# Mutating a minibinder against an Hpt domain-containing protein

The target was an Hpt domain-containing protein from the Bacteroidota/Chlorobiota group.

Target sequence: MTGNHVPGSYKYIDLNRFIHMTGNDDELKSIMLKKYIDTVARWGSDLFVAMERADFEAMRRVLHQMKPHLTMIGSEFLEKMITELHQLCHAGASEMAEIRRITTDFRDLVPDMTRELENEYEKTNG

Starting binder sequence: MSKAEEILEELIEIFEEIKKNKEEMKIIFVYLFAIDDEADEKLEEKVIKLVTRPNYKKFITLIRRLGEEDPDLADEKITEFALKL

The predicted pose of the binder on its target:
Amino acid sequence: MTGNHVPGSYKYIDLNRFIHMTGNDDELKSIMLKKYIDTVARWGSDLFVAMERADFEAMRRVLHQMKPHLTMIGSEFLEKMITELHQLCHAGASEMAEIRRITTDFRDLVPDMTRELENEYEKTNG
Amino acid sequence: MSKAEEILEELIEIFEEIKKNKEEMKIIFVYLFAIDDEADEKLEEKVIKLVTRPNYKKFITLIRRLGEEDPDLADEKITEFALKL
């Protein structure tokens, strides 16, 4: 019965854990969603700049910082992408082509991820 | 026993005691996840009220001390505790 009436789920975010953490406190949800909207763009930019400089240590620091947040708000797709990128950055220059591909893919998905977060922000404040 | 292990044992004891206070713990975890830059004023007001209670203040303090000793372990445990709530 309910299988054909599934509401649209997000492609890049998964807020089940986040909603559990913030509960029904719309103020806490709004605070954190607004912060994530700004932060995701910063992650994309910081990763890309570090990749252009071949600064794999800086990339690993950004990816490490992202991990707990993606556990809370990221889809399985994003968690896998970031885990793979983190592993590749450990190998470094020998994996540069794949590092560039995934880093570019993440940057390119940021607008869509941001739109998903903004939709939740509007629902929380609407 | 390492310093990080000692801190973690204390953290686990405190978490087991305070985790039943779910609404307060939600505020604490949102604060812990948001601490990488300037915090929201409304969130800070909520936390200030909670840290007048010694167990919440000690929990936050021990998390920060664990982060000084072993940042990866601290991040792992913050996430683990939040998911267990």

All structures and binding effects described here were computed, not measured.

## K46S

With K46S present, the binder's hold on the target was predicted to loosen. In the starting design, K46 on the binder's third helix formed a salt bridge with target E27 and lay against L28. The mutant could not be placed reliably on the target. Serine has neither lysine's charge nor its reach, which probably cost both interactions. The starting design remained the running best.

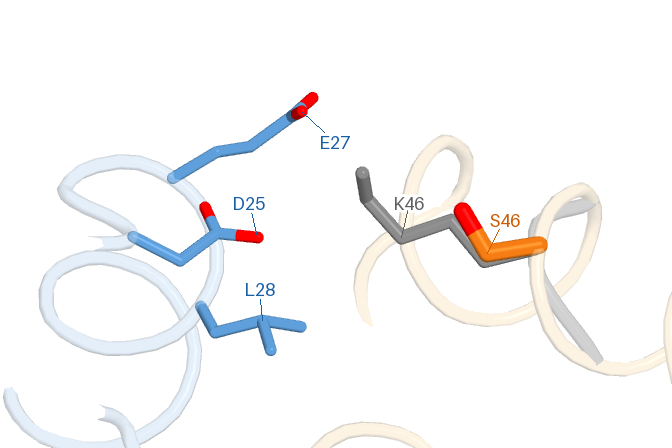
K46S overlaid on the earlier pose near target D25, E27 and L28, with the old side chain gray, the new one orange and target residues blue. In every panel, a dashed line is a polar contact in that particular model; the text goes by what most predictions agree on, which may be fewer bonds.

## L83E

The computed binding call for L83E was a loss. L83, on the binder's fifth helix, had rested against target R17 and M72, and the mutant's pose was uncertain. Glutamate might in principle pair with R17, but the result suggested that nonpolar contact with methionine and the arginine's stem mattered more. The mutation was dropped.

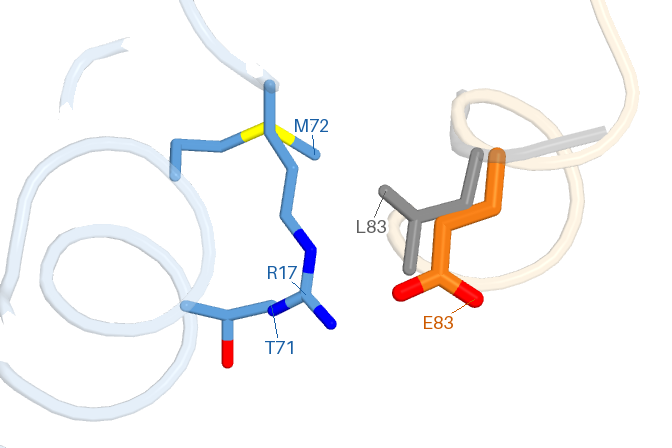
L83E overlaid on the earlier pose, with target R17, T71 and M72.

## F33L and L83I

Together, F33L and L83I appeared detrimental to predicted binding. F33, on the binder's second helix, had sat among target M21, P68, H69 and M72, while binder L83 met that same methionine, M72. No dependable complex emerged. Both replacements were hydrophobic, so shape may have mattered: leucine is smaller than phenylalanine, and isoleucine branches closer to the backbone than leucine. Their effects could not be separated, and neither was kept.

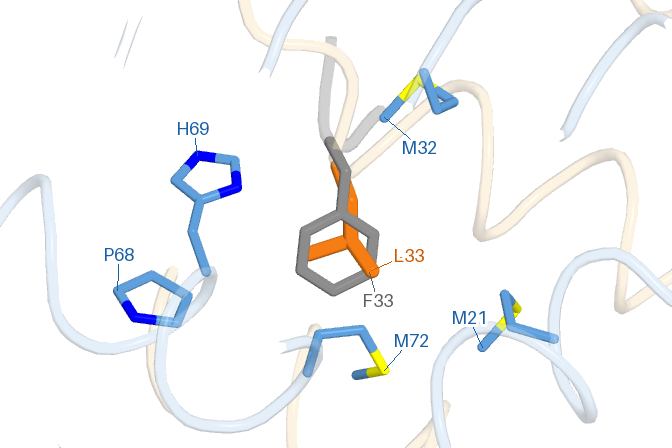
F33L with target M21, M32, P68, H69 and M72.

## D72S

Under D72S, predicted affinity held roughly steady. D72, on the binder's fifth helix, had both touched target H64 and hydrogen-bonded to it. Serine kept the contact without the bond, suggesting that the bond contributed little. The running best retained aspartate.

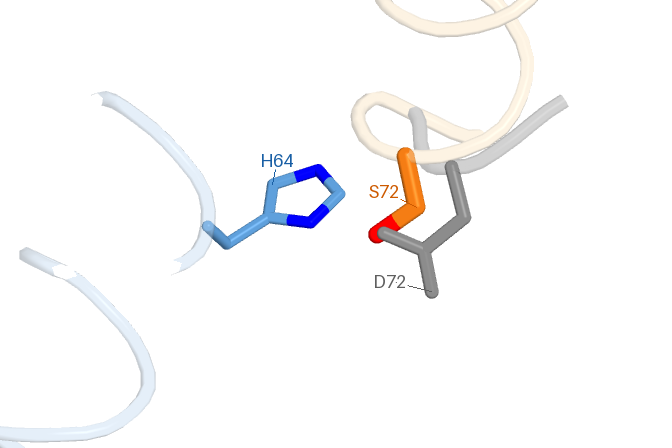
D72S beside target H64.

## D37E and L85M

Applied to the running best, D37E and L85M were about neutral for modelled binding. Binder loop position 37 had no consistent target contact with either acid. At the binder's C-terminus, L85 had only grazed target H20, whereas M85 made a backbone hydrogen bond to it.

Elsewhere, binder K26 traded target M21 for T22, binder D36 lost its salt bridge to target R42, and binder E23 came near the like-charged target D25. These gains and losses may have cancelled. The pair was not carried forward.

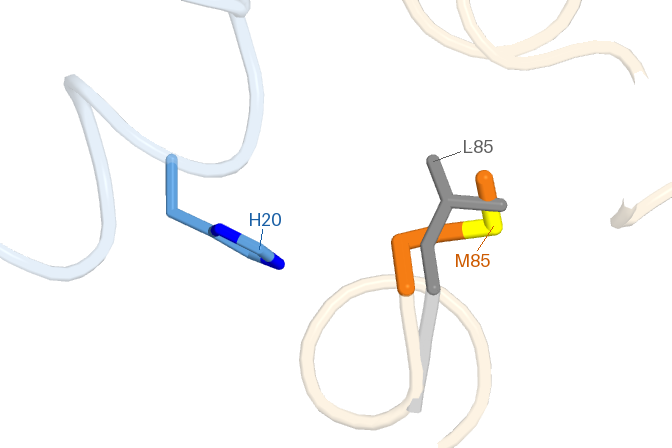
L85M beside target H20.

## K26M

With K26M in place, the binder's grip was expected to weaken. K26, on the binder's second helix, had lain against target M21 and G23. The mutant lacked a trustworthy pose. Methionine preserves much of lysine's length, so the missing positive, hydrogen-bonding tip was a plausible cause. Lysine stayed.

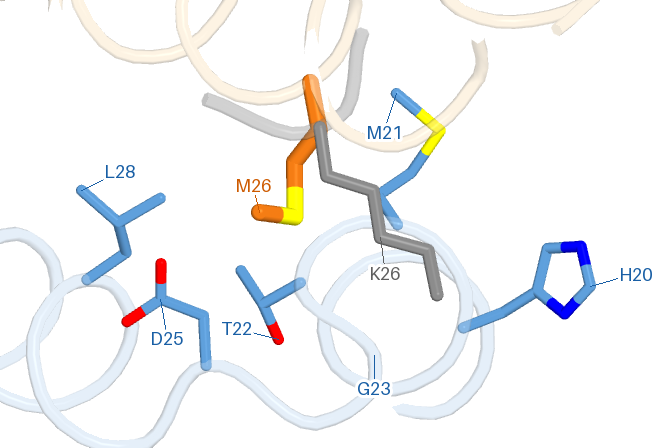
K26M with target H20, M21, T22, G23, D25 and L28.

## A34F

The predicted call for A34F was a gain in binding. A34, on the binder's second helix, had scarcely reached target K35. Phenylalanine nestled against target M32, K35, Y36 and H69, apparently filling space that alanine left empty. Methionine, aromatic rings and a lysine's hydrocarbon stem all make suitable neighbors for a phenyl ring.

That packing seemed to outweigh the loss of binder K26's contact with target G23, binder F29's with target M21, and binder D36's salt bridge with target R42. This mutant became the running best.

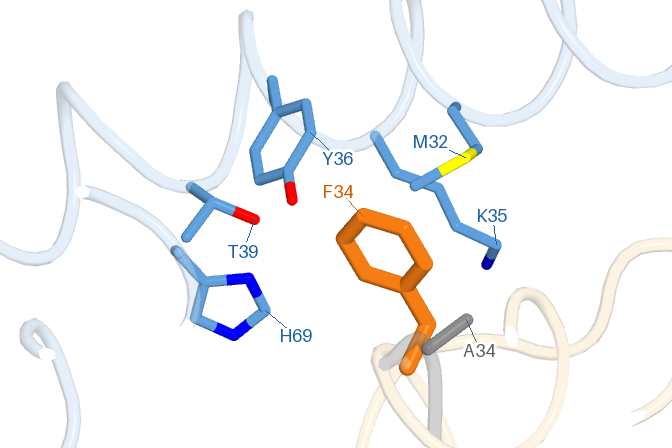
A34F with target M32, K35, Y36, T39 and H69.

## K26Y and V30R

K26Y with V30R appeared strongly detrimental to computed binding. On the binder's second helix, K26 had touched target M21, and V30 had met L28 and M32. The mutant's placement was unresolved. Arginine may have forced a long, charged side chain against a nonpolar patch, while tyrosine replaced a flexible cation with a rigid ring. Either could have been responsible, and both were discarded.

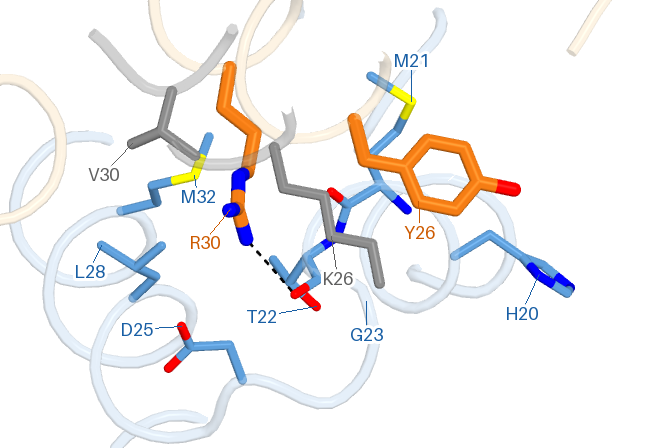
V30R and K26Y with target H20, M21, T22, G23, D25, L28 and M32.

## K42E and G67A

Under K42E and G67A, predicted affinity went down. K42, on the binder's third helix, had packed against target E27 and formed a salt bridge with it. G67, on the binder's fourth helix, had no lasting target contact. The mutant gave no reliable binding geometry. Repulsion between the new glutamate and target E27 was the simplest inference, although an effect of alanine on the binder's fold could not be excluded. Neither mutation was retained.

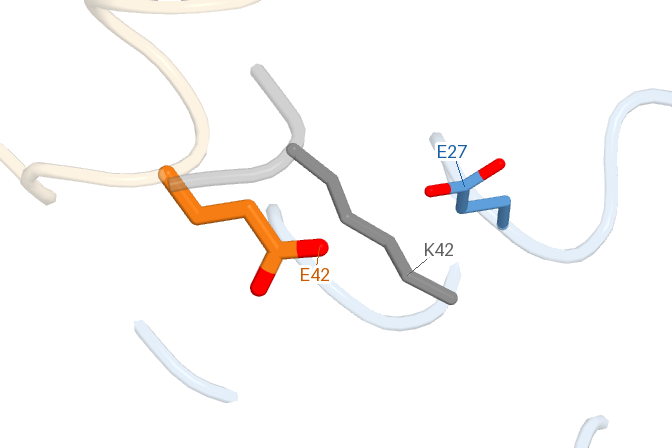
K42E beside target E27.

## D40T

Applied to the running best, D40T heavily disfavored modelled binding. D40, in the loop before the binder's third helix, had leaned on target I31, and the mutant could not be positioned with confidence. That modest contact did not explain so large a loss. Aspartate often stabilizes turns and helix starts, so it may have had a structural role. It was left in place.

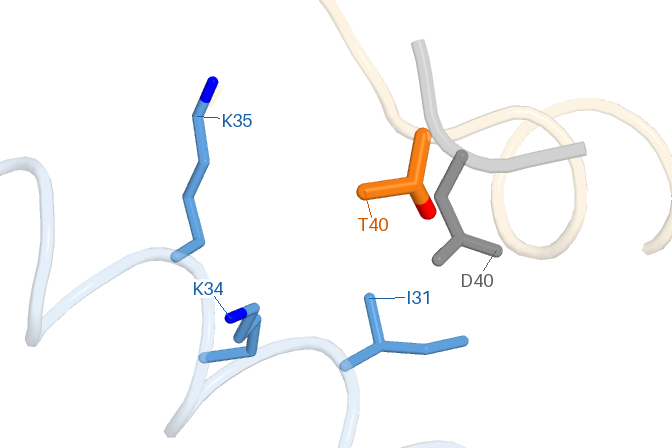
D40T with target I31, K34 and K35.

## V30Y and D72Y

With V30Y and D72Y present, the binder's hold was predicted to loosen. Binder Y30 kept valine's contacts with target L28 and M32, reached F18, M21 and T22, and hydrogen-bonded to the F18 backbone. Binder Y72 lay against target R61 and H64, with a backbone hydrogen bond to H64 replacing aspartate's bond. Binder F34 also reached target T39.

The contacts did not account for the decline, and showed that a more extensive interface need not be predicted to bind better. The running best was unchanged.

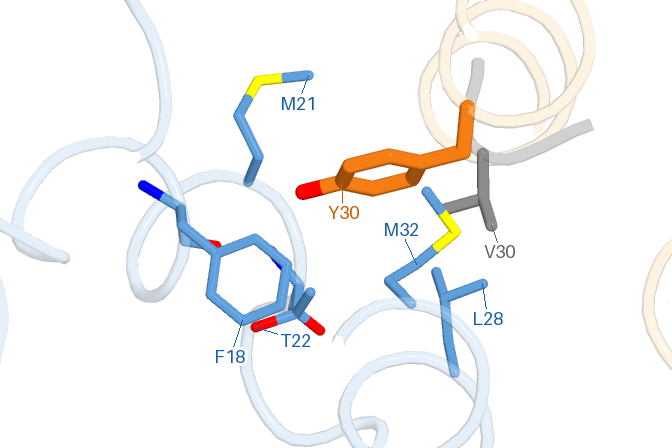
V30Y with target F18, M21, T22, L28 and M32.

## D40W

The computed call for D40W was a large loss of binding. Where binder D40 had touched target I31, tryptophan offered far more nonpolar surface, yet no credible pose resulted. Since the much smaller threonine had also fared badly, bulk alone seemed an insufficient explanation. Aspartate's charge or its influence on the loop fitted both results better, and it stayed.

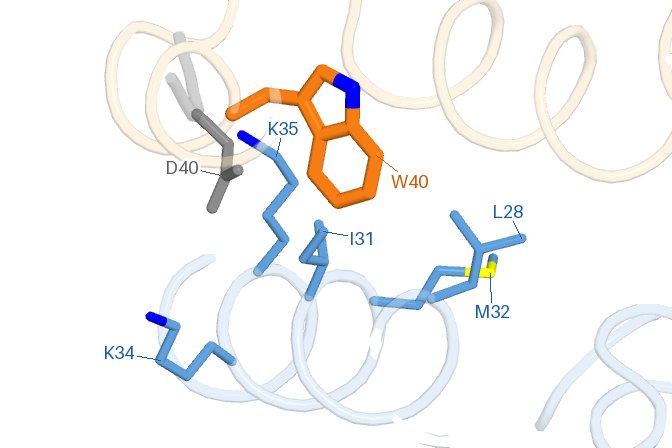
D40W overlaid on the earlier pose, with target L28, I31, M32, K34 and K35.

## V30L

V30L appeared severely detrimental to predicted binding. Binder V30 had fitted against target L28 and M32, but the leucine mutant had no well-defined position on the target. Leucine is hydrophobic too and only a little longer, suggesting a site sensitive to shape. Tyrosine had found room in an earlier mutant, albeit a poorer one, so a strict size limit was not established. V30L was set aside.

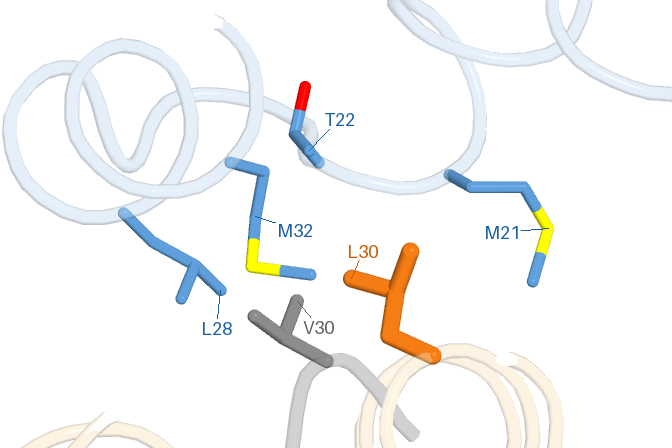
V30L with target M21, T22, L28 and M32.

## K26R and V30G

Under K26R and V30G, predicted affinity went up sharply. Binder K26 had touched only target M21. Arginine spread across M21, T22 and G23 and hydrogen-bonded to the M21 backbone, a role that suits its guanidinium donors. Binder G30 merely brushed target L28 and M32, giving up most of valine's packing.

Removing the side chain may have let the helix settle more comfortably, consistent with the poorer results of every mutant carrying a larger residue there. Neither mutation was tested alone, so the credit belonged to the pair. Both entered the running best.

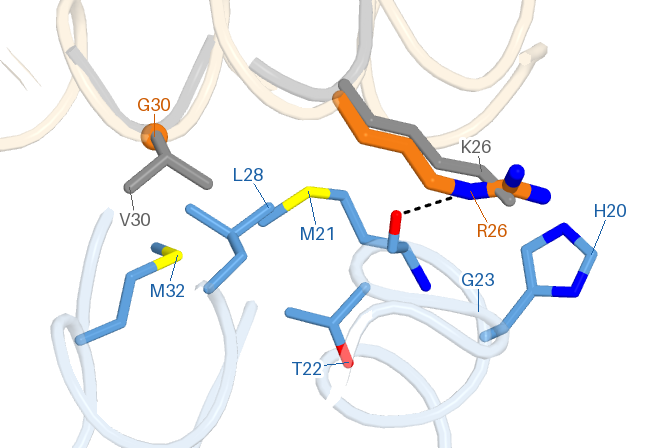
K26R and V30G with target H20, M21, T22, G23, L28 and M32.

## T79V

Applied to the running best, T79V favored modelled binding. T79, on the binder's fifth helix, had rested on target T71. Valine kept that contact and added target P68. Swapping a hydroxyl for a methyl group preserves the branched shape and probably suited the nonpolar proline ring better. The mutation was carried forward.

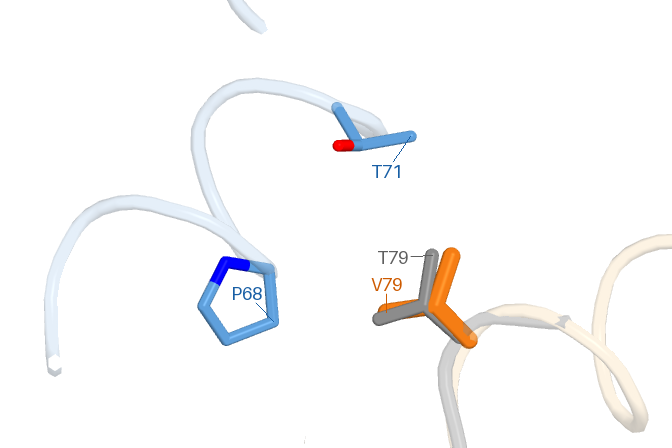
T79V with target P68 and T71.

## R26E, F34Y and K46I

With R26E, F34Y and K46I present, the binder's hold was expected to loosen greatly, and no convincing complex was obtained. Glutamate could not donate the side-chain hydrogen bond that binder R26 had made to the target M21 backbone. Isoleucine removed binder K46's salt bridge with target E27. Tyrosine added a hydroxyl where binder F34 had packed among target M32, K35, Y36 and H69. Any of these could have contributed, and none was kept.

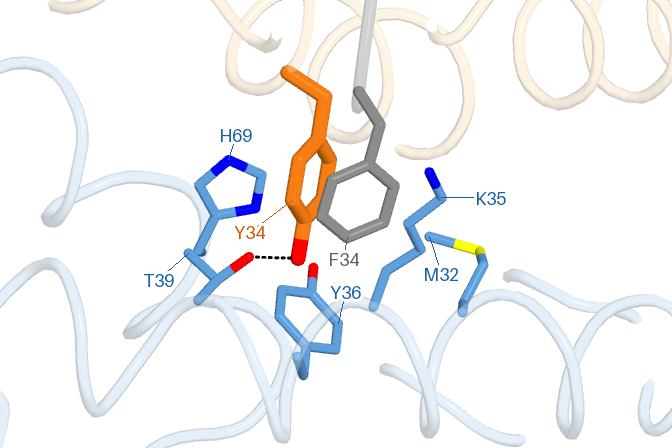
F34Y with target M32, K35, Y36, T39 and H69.

## F33M, D37E and P71E

The predicted call for F33M, D37E and P71E together was a gain in binding. In the running best, binder F33 had touched target M21, M32, H69 and M72, with a backbone hydrogen bond to H69. Methionine kept all of this except the M21 contact. Binder D37 had by then formed a salt bridge with target R42, which glutamate preserved. On the binder's fifth helix, P71 had made no persistent target contact, and E71 just grazed target H64.

These small differences did not explain the gain. Methionine's flexibility or glutamate's longer reach may have helped, but no mutation could be credited individually. All three were kept.

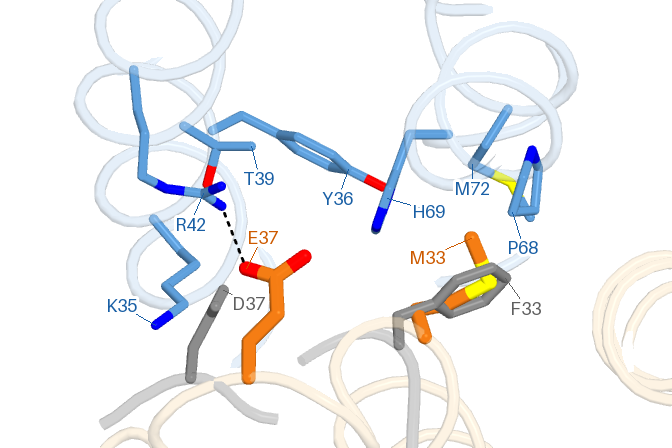
F33M and D37E with target K35, Y36, T39, R42, P68, H69 and M72.

## The resulting design

The best design overall carried K26R, V30G, F33M, A34F, D37E, P71E and T79V. It was predicted to bind far better than the starting design, with a confidently modelled interface.

Final binder sequence: MSKAEEILEELIEIFEEIKKNKEEMRIIFGYLMFIDEEADEKLEEKVIKLVTRPNYKKFITLIRRLGEEDEDLADEKIVEFALKL

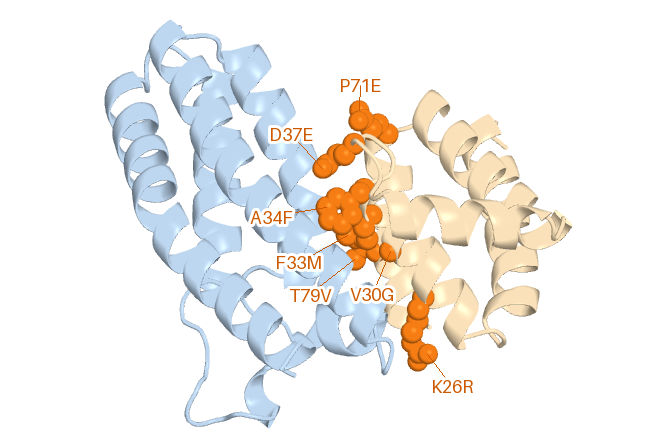
The whole final complex, with the target pale blue, the binder pale orange and side chains that differ from the start as orange spheres.

## What the target wants from a binder

The predictions favored a hydrophobic center on the binder's second helix: phenylalanine at 34 against target M32, K35, Y36 and H69, and methionine or phenylalanine at 33 against target H69 and M72. Beside it, they favored arginine at binder position 26, bonding to the target M21 backbone, combined with glycine at 30. On the fifth helix, they preferred valine at 79 against target P68 and T71, and leucine at 83 against target R17 and M72.

Around the edge, the predictions supported lysine at binder position 46 facing target E27, an acid at 37 facing target R42, and aspartate at 40 beside target I31. The hydrogen bond from binder D72 to target H64 seemed dispensable.

They argued against replacing binder D40, removing the positive charge at 26 or 46, or placing an acid at 83. Side chains larger than valine at 30 were also disfavored, with the clearest evidence for leucine, as was an acid at 42, though that was tested only alongside another mutation.